# A nanobody against V-type ATP synthase subunit F

Target, subunit F from an Acholeplasmataceae bacterium: MKAIYALGNSKTVFLFQSIGIEAFLVTNEKAFNEKLKELTNAKIIIVAETLAPFLSDSQKYEKETYPIILFLPMEGKESGLGLEQLKKDVEKAIGIALLR

Starting nanobody: EVQLVESGGGLVQAGGSLRLSCVASGITVRKTLTAWYRQPPGNERDWVATISGDGTTSADSVKGRFTVSRDNAKNTLYLQMNSLEPEDTATYYCWDSKSKIWGQGTLVTVSS

Backbone model:
Amino acid sequence: MKAIYALGNSKTVFLFQSIGIEAFLVTNEKAFNEKLKELTNAKIIIVAETLAPFLSDSQKYEKETYPIILFLPMEGKESGLGLEQLKKDVEKAIGIALLR
Amino acid sequence: EVQLVESGGGLVQAGGSLRLSCVASGITVRKTLTAWYRQPPGNERDWVATISGDGTTSADSVKGRFTVSRDNAKNTLYLQMNSLEPEDTATYYCWDSKSKIWGQGTLVTVSS
């Protein structure tokens, strides 16, 4: 899967790299928006739920253009069981996003 | 209608402590992801700490100094801030993932 990225506010985001998704740690609004601007080729950006407040209204209500923003809860996913659940959540979210 | 009201801010000397409260109505804090953010003067917002049914997480800059907790009977989120530094000066907000609303904020000023 090319052009899929993950942005998270804790080190849990790096678990995405174990499934081939490039991940970035961002903890503030400035860093979040700067990273979004850098990812000009993105098709899907997976975003930790706690970063949602940093997304602008235009990005929240964007009419089905790229990138598609998918929010996932990332809290508590650091264990092996958490990793397997994260993989399932990602696959489900991508499947839903492709139907849009 | 969902409402989040922060309180407990004030002026404190470096090394001091404060406890912030976020009283929620229209949502049940036990059943949502809620979090604290802060906005330093003249800057954009930073994430501080999160509490959910799966536990708590905090930013590295506050780890070991700030503790988030919740009182489900009072539908209230708390942020205990210890060993405060001038860099912690900011307006602190709570936010709820389900309603996606902000509180009004409470100002914390840490003097050297």

The site combined helical residues, including Glu29, Glu49, Thr50, Ala52, Pro53 and Phe54, with loop residues such as Asn9, Thr27 and Glu75. The nanobody's framework residues Tyr37 and Trp102 rested on Pro53, while its Arg45 and Trp47 formed backbone hydrogen bonds with the target's Glu29 and Thr27.

All structures and binding changes were computed, not measured in the laboratory. Numbering is sequential along each chain. Every mutation was in the nanobody, and each step built on the reference, the best design up to then.

## 1. Positions 95 and 97

Introduced together, Trp95 to Val and Ser97 to Tyr severely compromised predicted affinity. In CDR3, Trp95 had covered the target's Ala52 and Pro53, and Ser97 had grazed Glu49. The variant could not be placed reliably, leaving the cause unresolved.

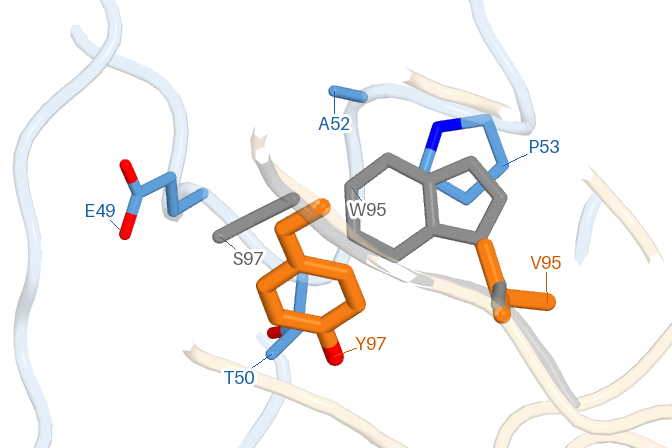
Trp95 to Val and Ser97 to Tyr, overlaid on the earlier pose near target Glu49, Ala52 and Pro53, with old side chains gray, new ones orange and target residues blue. In every panel, a dashed line is a polar contact in that particular model; the description keeps to bonds found in a majority of the models.

## 2. Positions 50 and 95

For Thr50 to Arg with Trp95 to Tyr, predicted affinity was far lower. The nanobody's Thr50, in CDR2, had lain against the target's Thr50 and Glu75. Arginine might complement that acid but may have been too long; no dependable pose emerged.

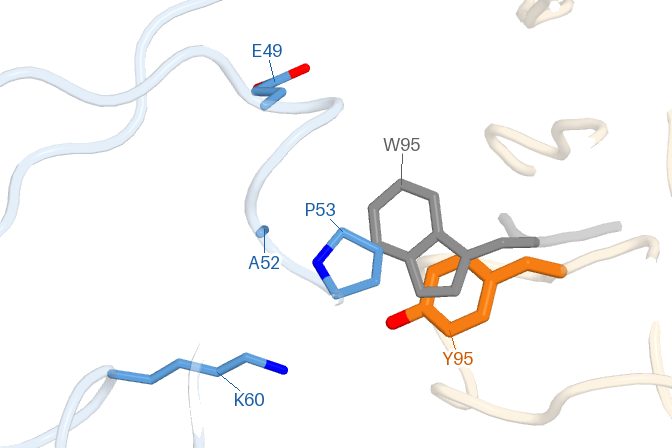
Trp95 to Tyr near target Ala52 and Pro53.

## 3. Positions 33 and 95

Leu33 became Met and Trp95 became Tyr, and the computed outcome was a decline. In CDR1, methionine kept leucine's contact with the target's Thr50 and added Glu49. Tyrosine held Pro53 but lost Ala52, with no apparent compensation.

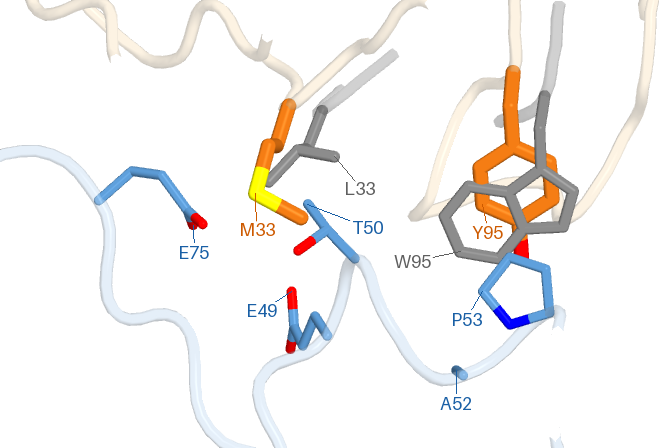
Leu33 to Met and Trp95 to Tyr near target Glu49, Thr50, Ala52 and Pro53.

## 4. Positions 57 and 97

The variant carrying Thr57 to Ile and Ser97 to Gly was dropped, being predicted to bind much worse. Isoleucine could not supply Thr57's hydrogen bond to the target's Glu75, and glycine may have loosened CDR3. Its placement was too uncertain to confirm either idea.

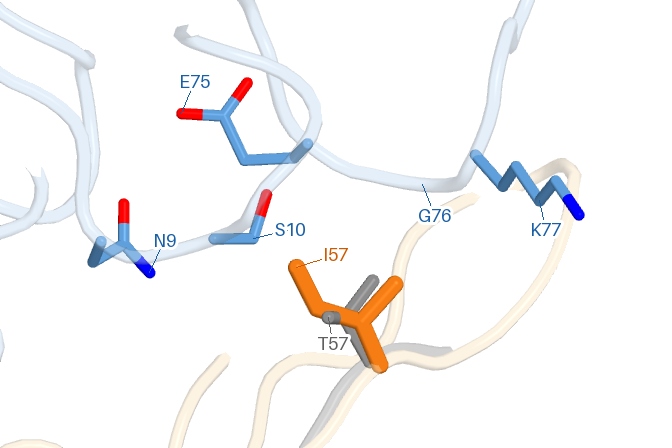
Thr57 to Ile near target Ser10 and Glu75.

## 5. Positions 33 and 97

Leu33 to His and Ser97 to His gave a reduced predicted affinity. Both histidines met the target's Glu49, but position 33 left the target's Thr50. Despite new packing elsewhere, the nanobody's Glu44 and Trp47 lost hydrogen bonds to the backbone of Lys30 and Thr27, which may have outweighed the gains.

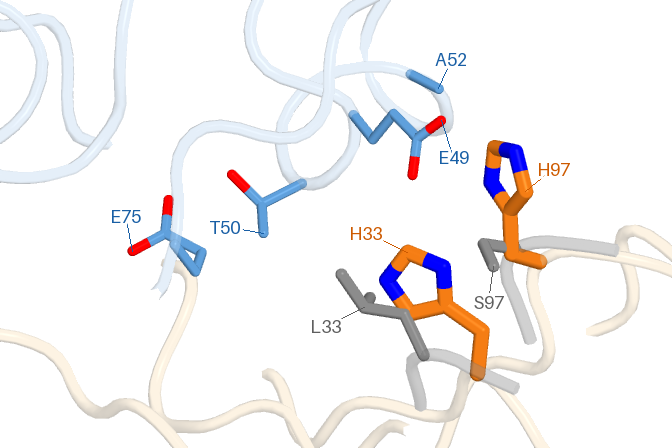
Leu33 to His and Ser97 to His near target Glu49 and Thr50.

## 6. Positions 52 and 57

With Ser52 to Lys and Thr57 to Val, modelled affinity fell sharply. Ser52, in CDR2, had only brushed the target's Glu75. Valine kept threonine's shape without the hydroxyl that bonded to this glutamate, and no convincing complex was found.

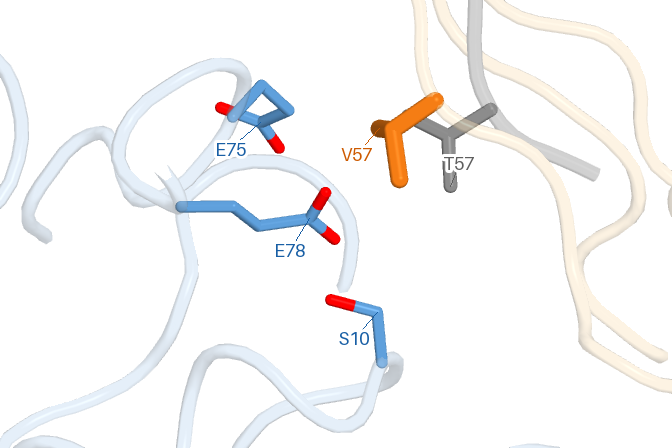
Thr57 to Val near target Ser10 and Glu75.

## 7. Positions 33 and 57

Leu33 was changed to Arg and Thr57 to Val, and predicted binding weakened. A long cation replaced leucine beside the target's Thr50, and the hydroxyl facing Glu75 was again removed. Without a trustworthy pose, neither could be singled out.

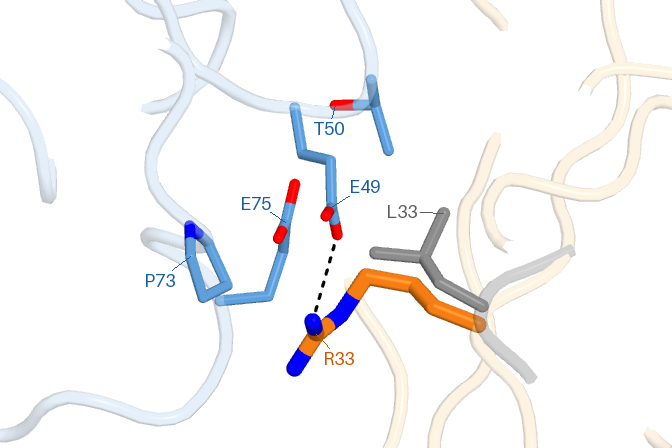
Leu33 to Arg near target Glu49, Thr50 and Glu75.

## 8. Positions 29 and 55

The variant with Val29 to Ile and Gly55 to Ala was predicted to bind better and became the reference. Position 29, in CDR1, made no lasting contact before or after, while Ala55 in CDR2 gained a light one with the target's Gly76.

Packing around the target's Thr50 was rearranged: the nanobody's Tyr37 and Trp47 moved onto it, Leu33 eased away, and its own Thr50 exchanged packing for a hydrogen bond. Either mutation may have adjusted how the loops sat.

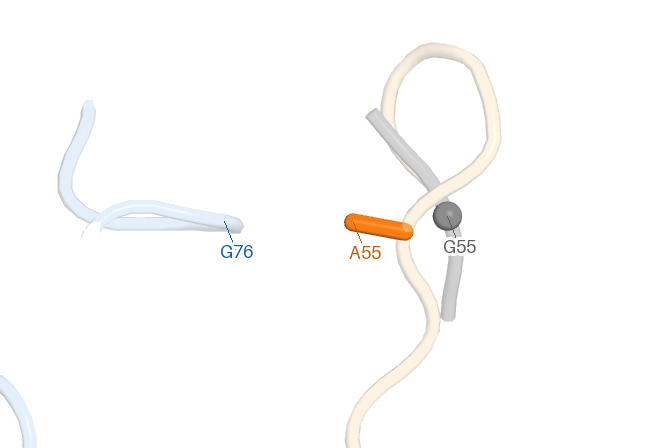
Gly55 to Ala near target Gly76.

## 9. Positions 33 and 50

Introducing Leu33 to Asp and Thr50 to Arg greatly lowered predicted affinity. Aspartate brought negative charge to a position bordering the target's Glu49 and Glu75, and arginine replaced the hydroxyl bonded to the target's Thr50. Both were plausible costs, though the pose was unresolved.

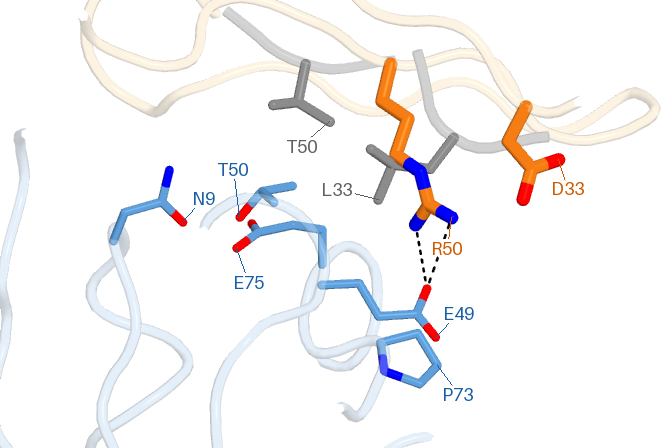
Leu33 to Asp and Thr50 to Arg near target Glu49, Thr50 and Glu75.

## 10. Positions 52 and 95

For Ser52 to Thr with Trp95 to Tyr, computed affinity was heavily compromised. A methyl group was added near the target's Glu75, and the ring over Ala52 and Pro53 became smaller and more polar. No reliable structure explained so large a loss.

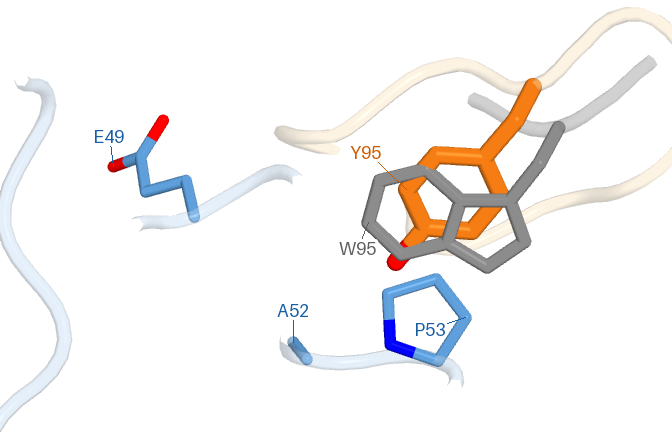
Trp95 to Tyr near target Ala52 and Pro53.

## 11. Positions 52 and 55

Ser52 became His and Ala55 became Leu, with a steep predicted decline. Position 52 shifted its faint contact from the target's Glu75 to Pro73, and Leu55 settled against Glu75. The framework lost packing on the target's Thr27 and Thr50 and a hydrogen bond to Lys30, suggesting that a bulkier CDR2 displaced it.

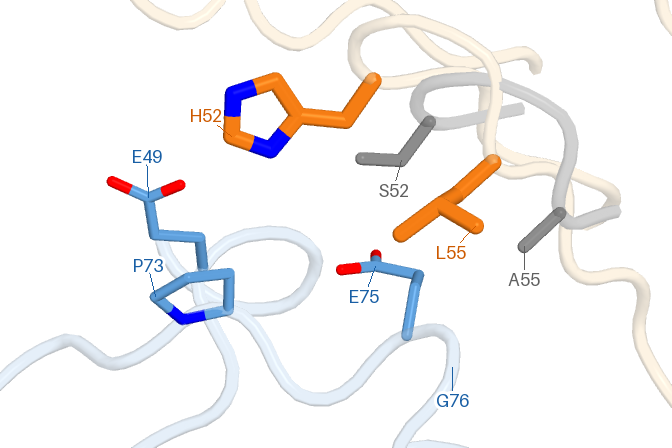
Ser52 to His and Ala55 to Leu near target Pro73, Glu75 and Gly76.

## 12. Positions 52 and 57

The variant with Ser52 to Gly and Thr57 to Ser was predicted to bind far worse. Both original residues had skimmed the target's Glu75, and Thr57 also Ser10. No firm pose was obtained, but trimming both may have left CDR2 too flexible.

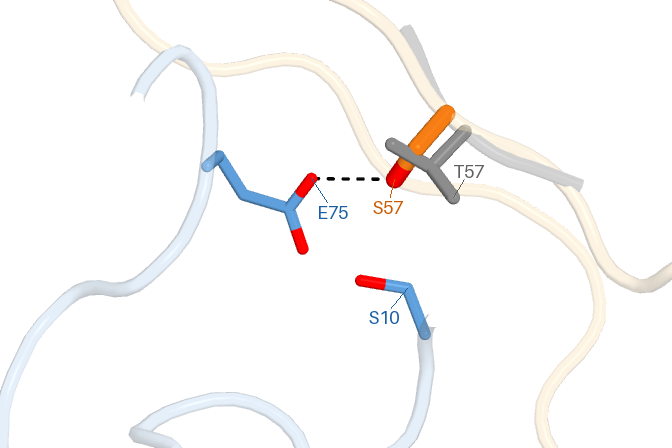
Thr57 to Ser near target Ser10 and Glu75.

## 13. Positions 33 and 97

Together, Leu33 to Phe and Ser97 to Tyr gave a much poorer predicted affinity. Phe33 pressed against the target's Glu49 and Thr50, and Tyr97 reached Ala52 and Phe71, where serine had no steady contact. However, the nanobody's Glu44 let go of Lys30 and its Asp46 of Asn28, so the rings may have shifted the framework.

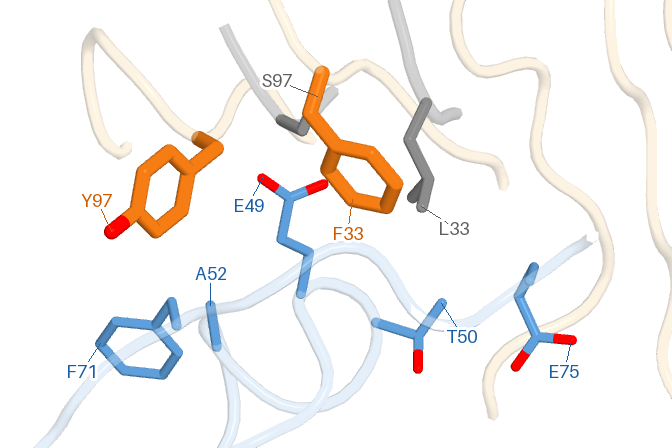
Leu33 to Phe and Ser97 to Tyr near target Glu49, Thr50, Ala52 and Phe71.

## 14. Positions 33 and 52

With Leu33 to Lys and Ser52 to Arg, expected affinity was far lower. Both positions had lain at the edge of the target's Glu75, and Leu33 also near Glu49. Positive charges suited these acids in principle, yet no credible complex resulted.

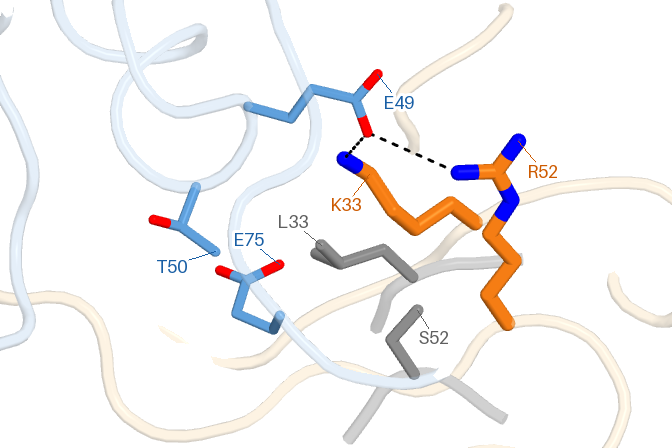
Leu33 to Lys and Ser52 to Arg near target Glu49 and Glu75.

## 15. Positions 33 and 95

Leu33 and Trp95 were each changed to Tyr, and predicted binding declined strongly. Polar rings replaced leucine's light contacts around the target's Thr50 and tryptophan's cover of Ala52 and Pro53. The pose was indeterminate, so their separate effects remained unknown.

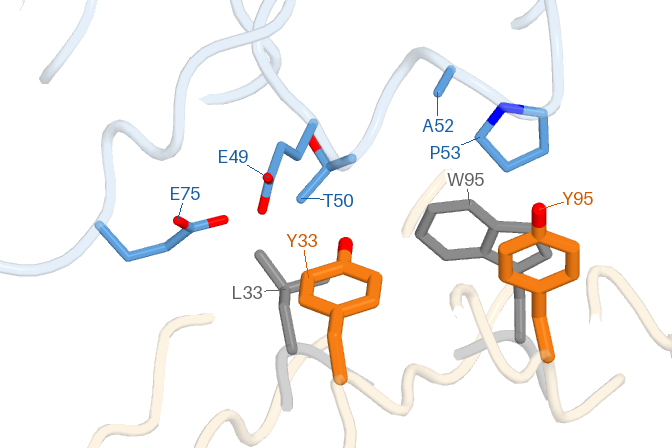
Leu33 to Tyr and Trp95 to Tyr near target Thr50, Ala52 and Pro53.

## 16. Positions 50 and 57

The variant with Thr50 to Ile and Thr57 to Glu was dropped for much weaker predicted binding. Isoleucine could not hydrogen-bond to the target's Thr50, and glutamate risked repulsion from Glu75. No dependable placement was available to test this reading.

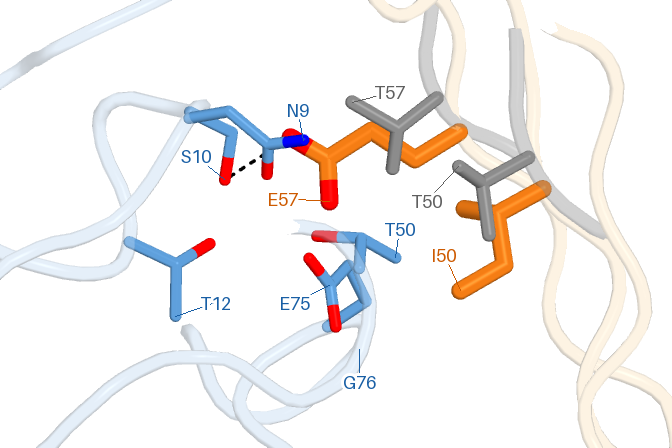
Thr50 to Ile and Thr57 to Glu near target Thr50 and Glu75.

## 17. Positions 28 and 55

Introduced together, Thr28 to Ile and Ala55 to Ser compromised predicted affinity. Position 28, in CDR1, stayed clear of the target, and serine grazed Gly76 as alanine had. The nanobody's Trp47 even gained Phe54, so the contacts did not explain the decline.

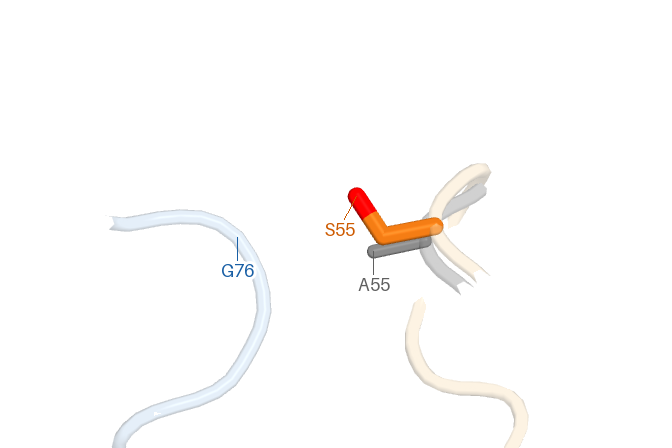
Ala55 to Ser near target Gly76.

## 18. Positions 31 and 95

For Lys31 to Asp with Trp95 to Ile, predicted affinity was improved, making this the reference. Position 31, in CDR1, had no steady contact in either form. Ile95 kept the target's Pro53 and gave up Ala52, which the nanobody's Lys100 took over while also hydrogen-bonding to the backbone of Lys60. Its Arg45 gained packing on Glu29, though Asp46 lost Asn28.

Isoleucine may have made room for Lys100 while keeping a nonpolar surface on the proline. Smaller size alone seemed insufficient, since the valine and tyrosine variants had declined, and a contribution from Asp31 could not be excluded.

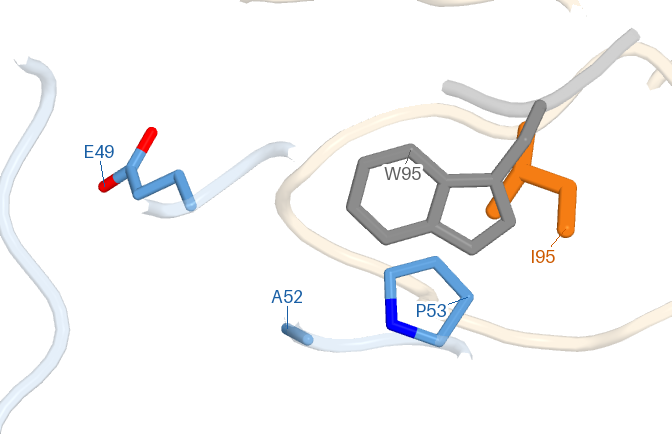
Trp95 to Ile near target Ala52 and Pro53.

## What the target favored

The best design carried Val29 to Ile, Lys31 to Asp, Gly55 to Ala and Trp95 to Ile. It was predicted to bind far better than the start, with moderate confidence in the interface.

Final nanobody: EVQLVESGGGLVQAGGSLRLSCVASGITIRDTLTAWYRQPPGNERDWVATISGDATTSADSVKGRFTVSRDNAKNTLYLQMNSLEPEDTATYYCIDSKSKIWGQGTLVTVSS

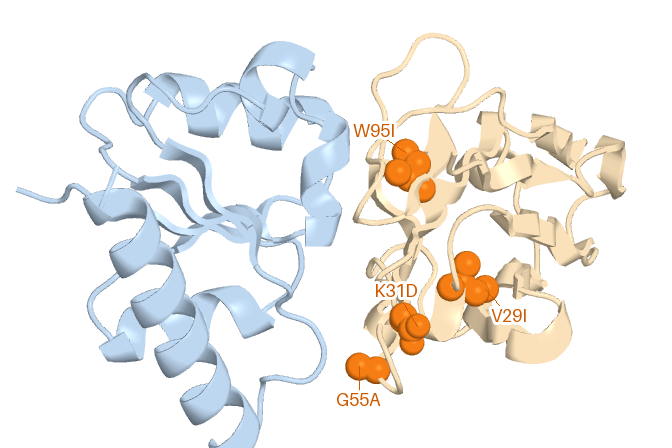
The whole final complex, with the target pale blue, the nanobody pale orange and side chains differing from the start as orange spheres.

The predictions favored preserving the framework's grip. The aromatic Tyr37 and Trp102 covered the target's Pro53 and Phe54, Trp47 held Asn9, Thr27 and Thr50, Glu44 bonded to the Lys30 backbone, and Arg45 formed a salt bridge with Glu29.

In the nanobody's loops, they favored a hydrogen-bonding threonine at 50, alanine at 55 against the target's Glu75, isoleucine at 95 on Pro53, and Lys100 reaching Ala52, Lys60 and Phe71. Leu33, Ser52, Thr57 and Ser97 appeared best retained, although mutations always came in pairs and individual effects remained inferences. The predictions disfavored tyrosine at 95, long cations aimed at the target's Glu49 and Glu75, and added bulk that gained loop contacts at the framework's expense.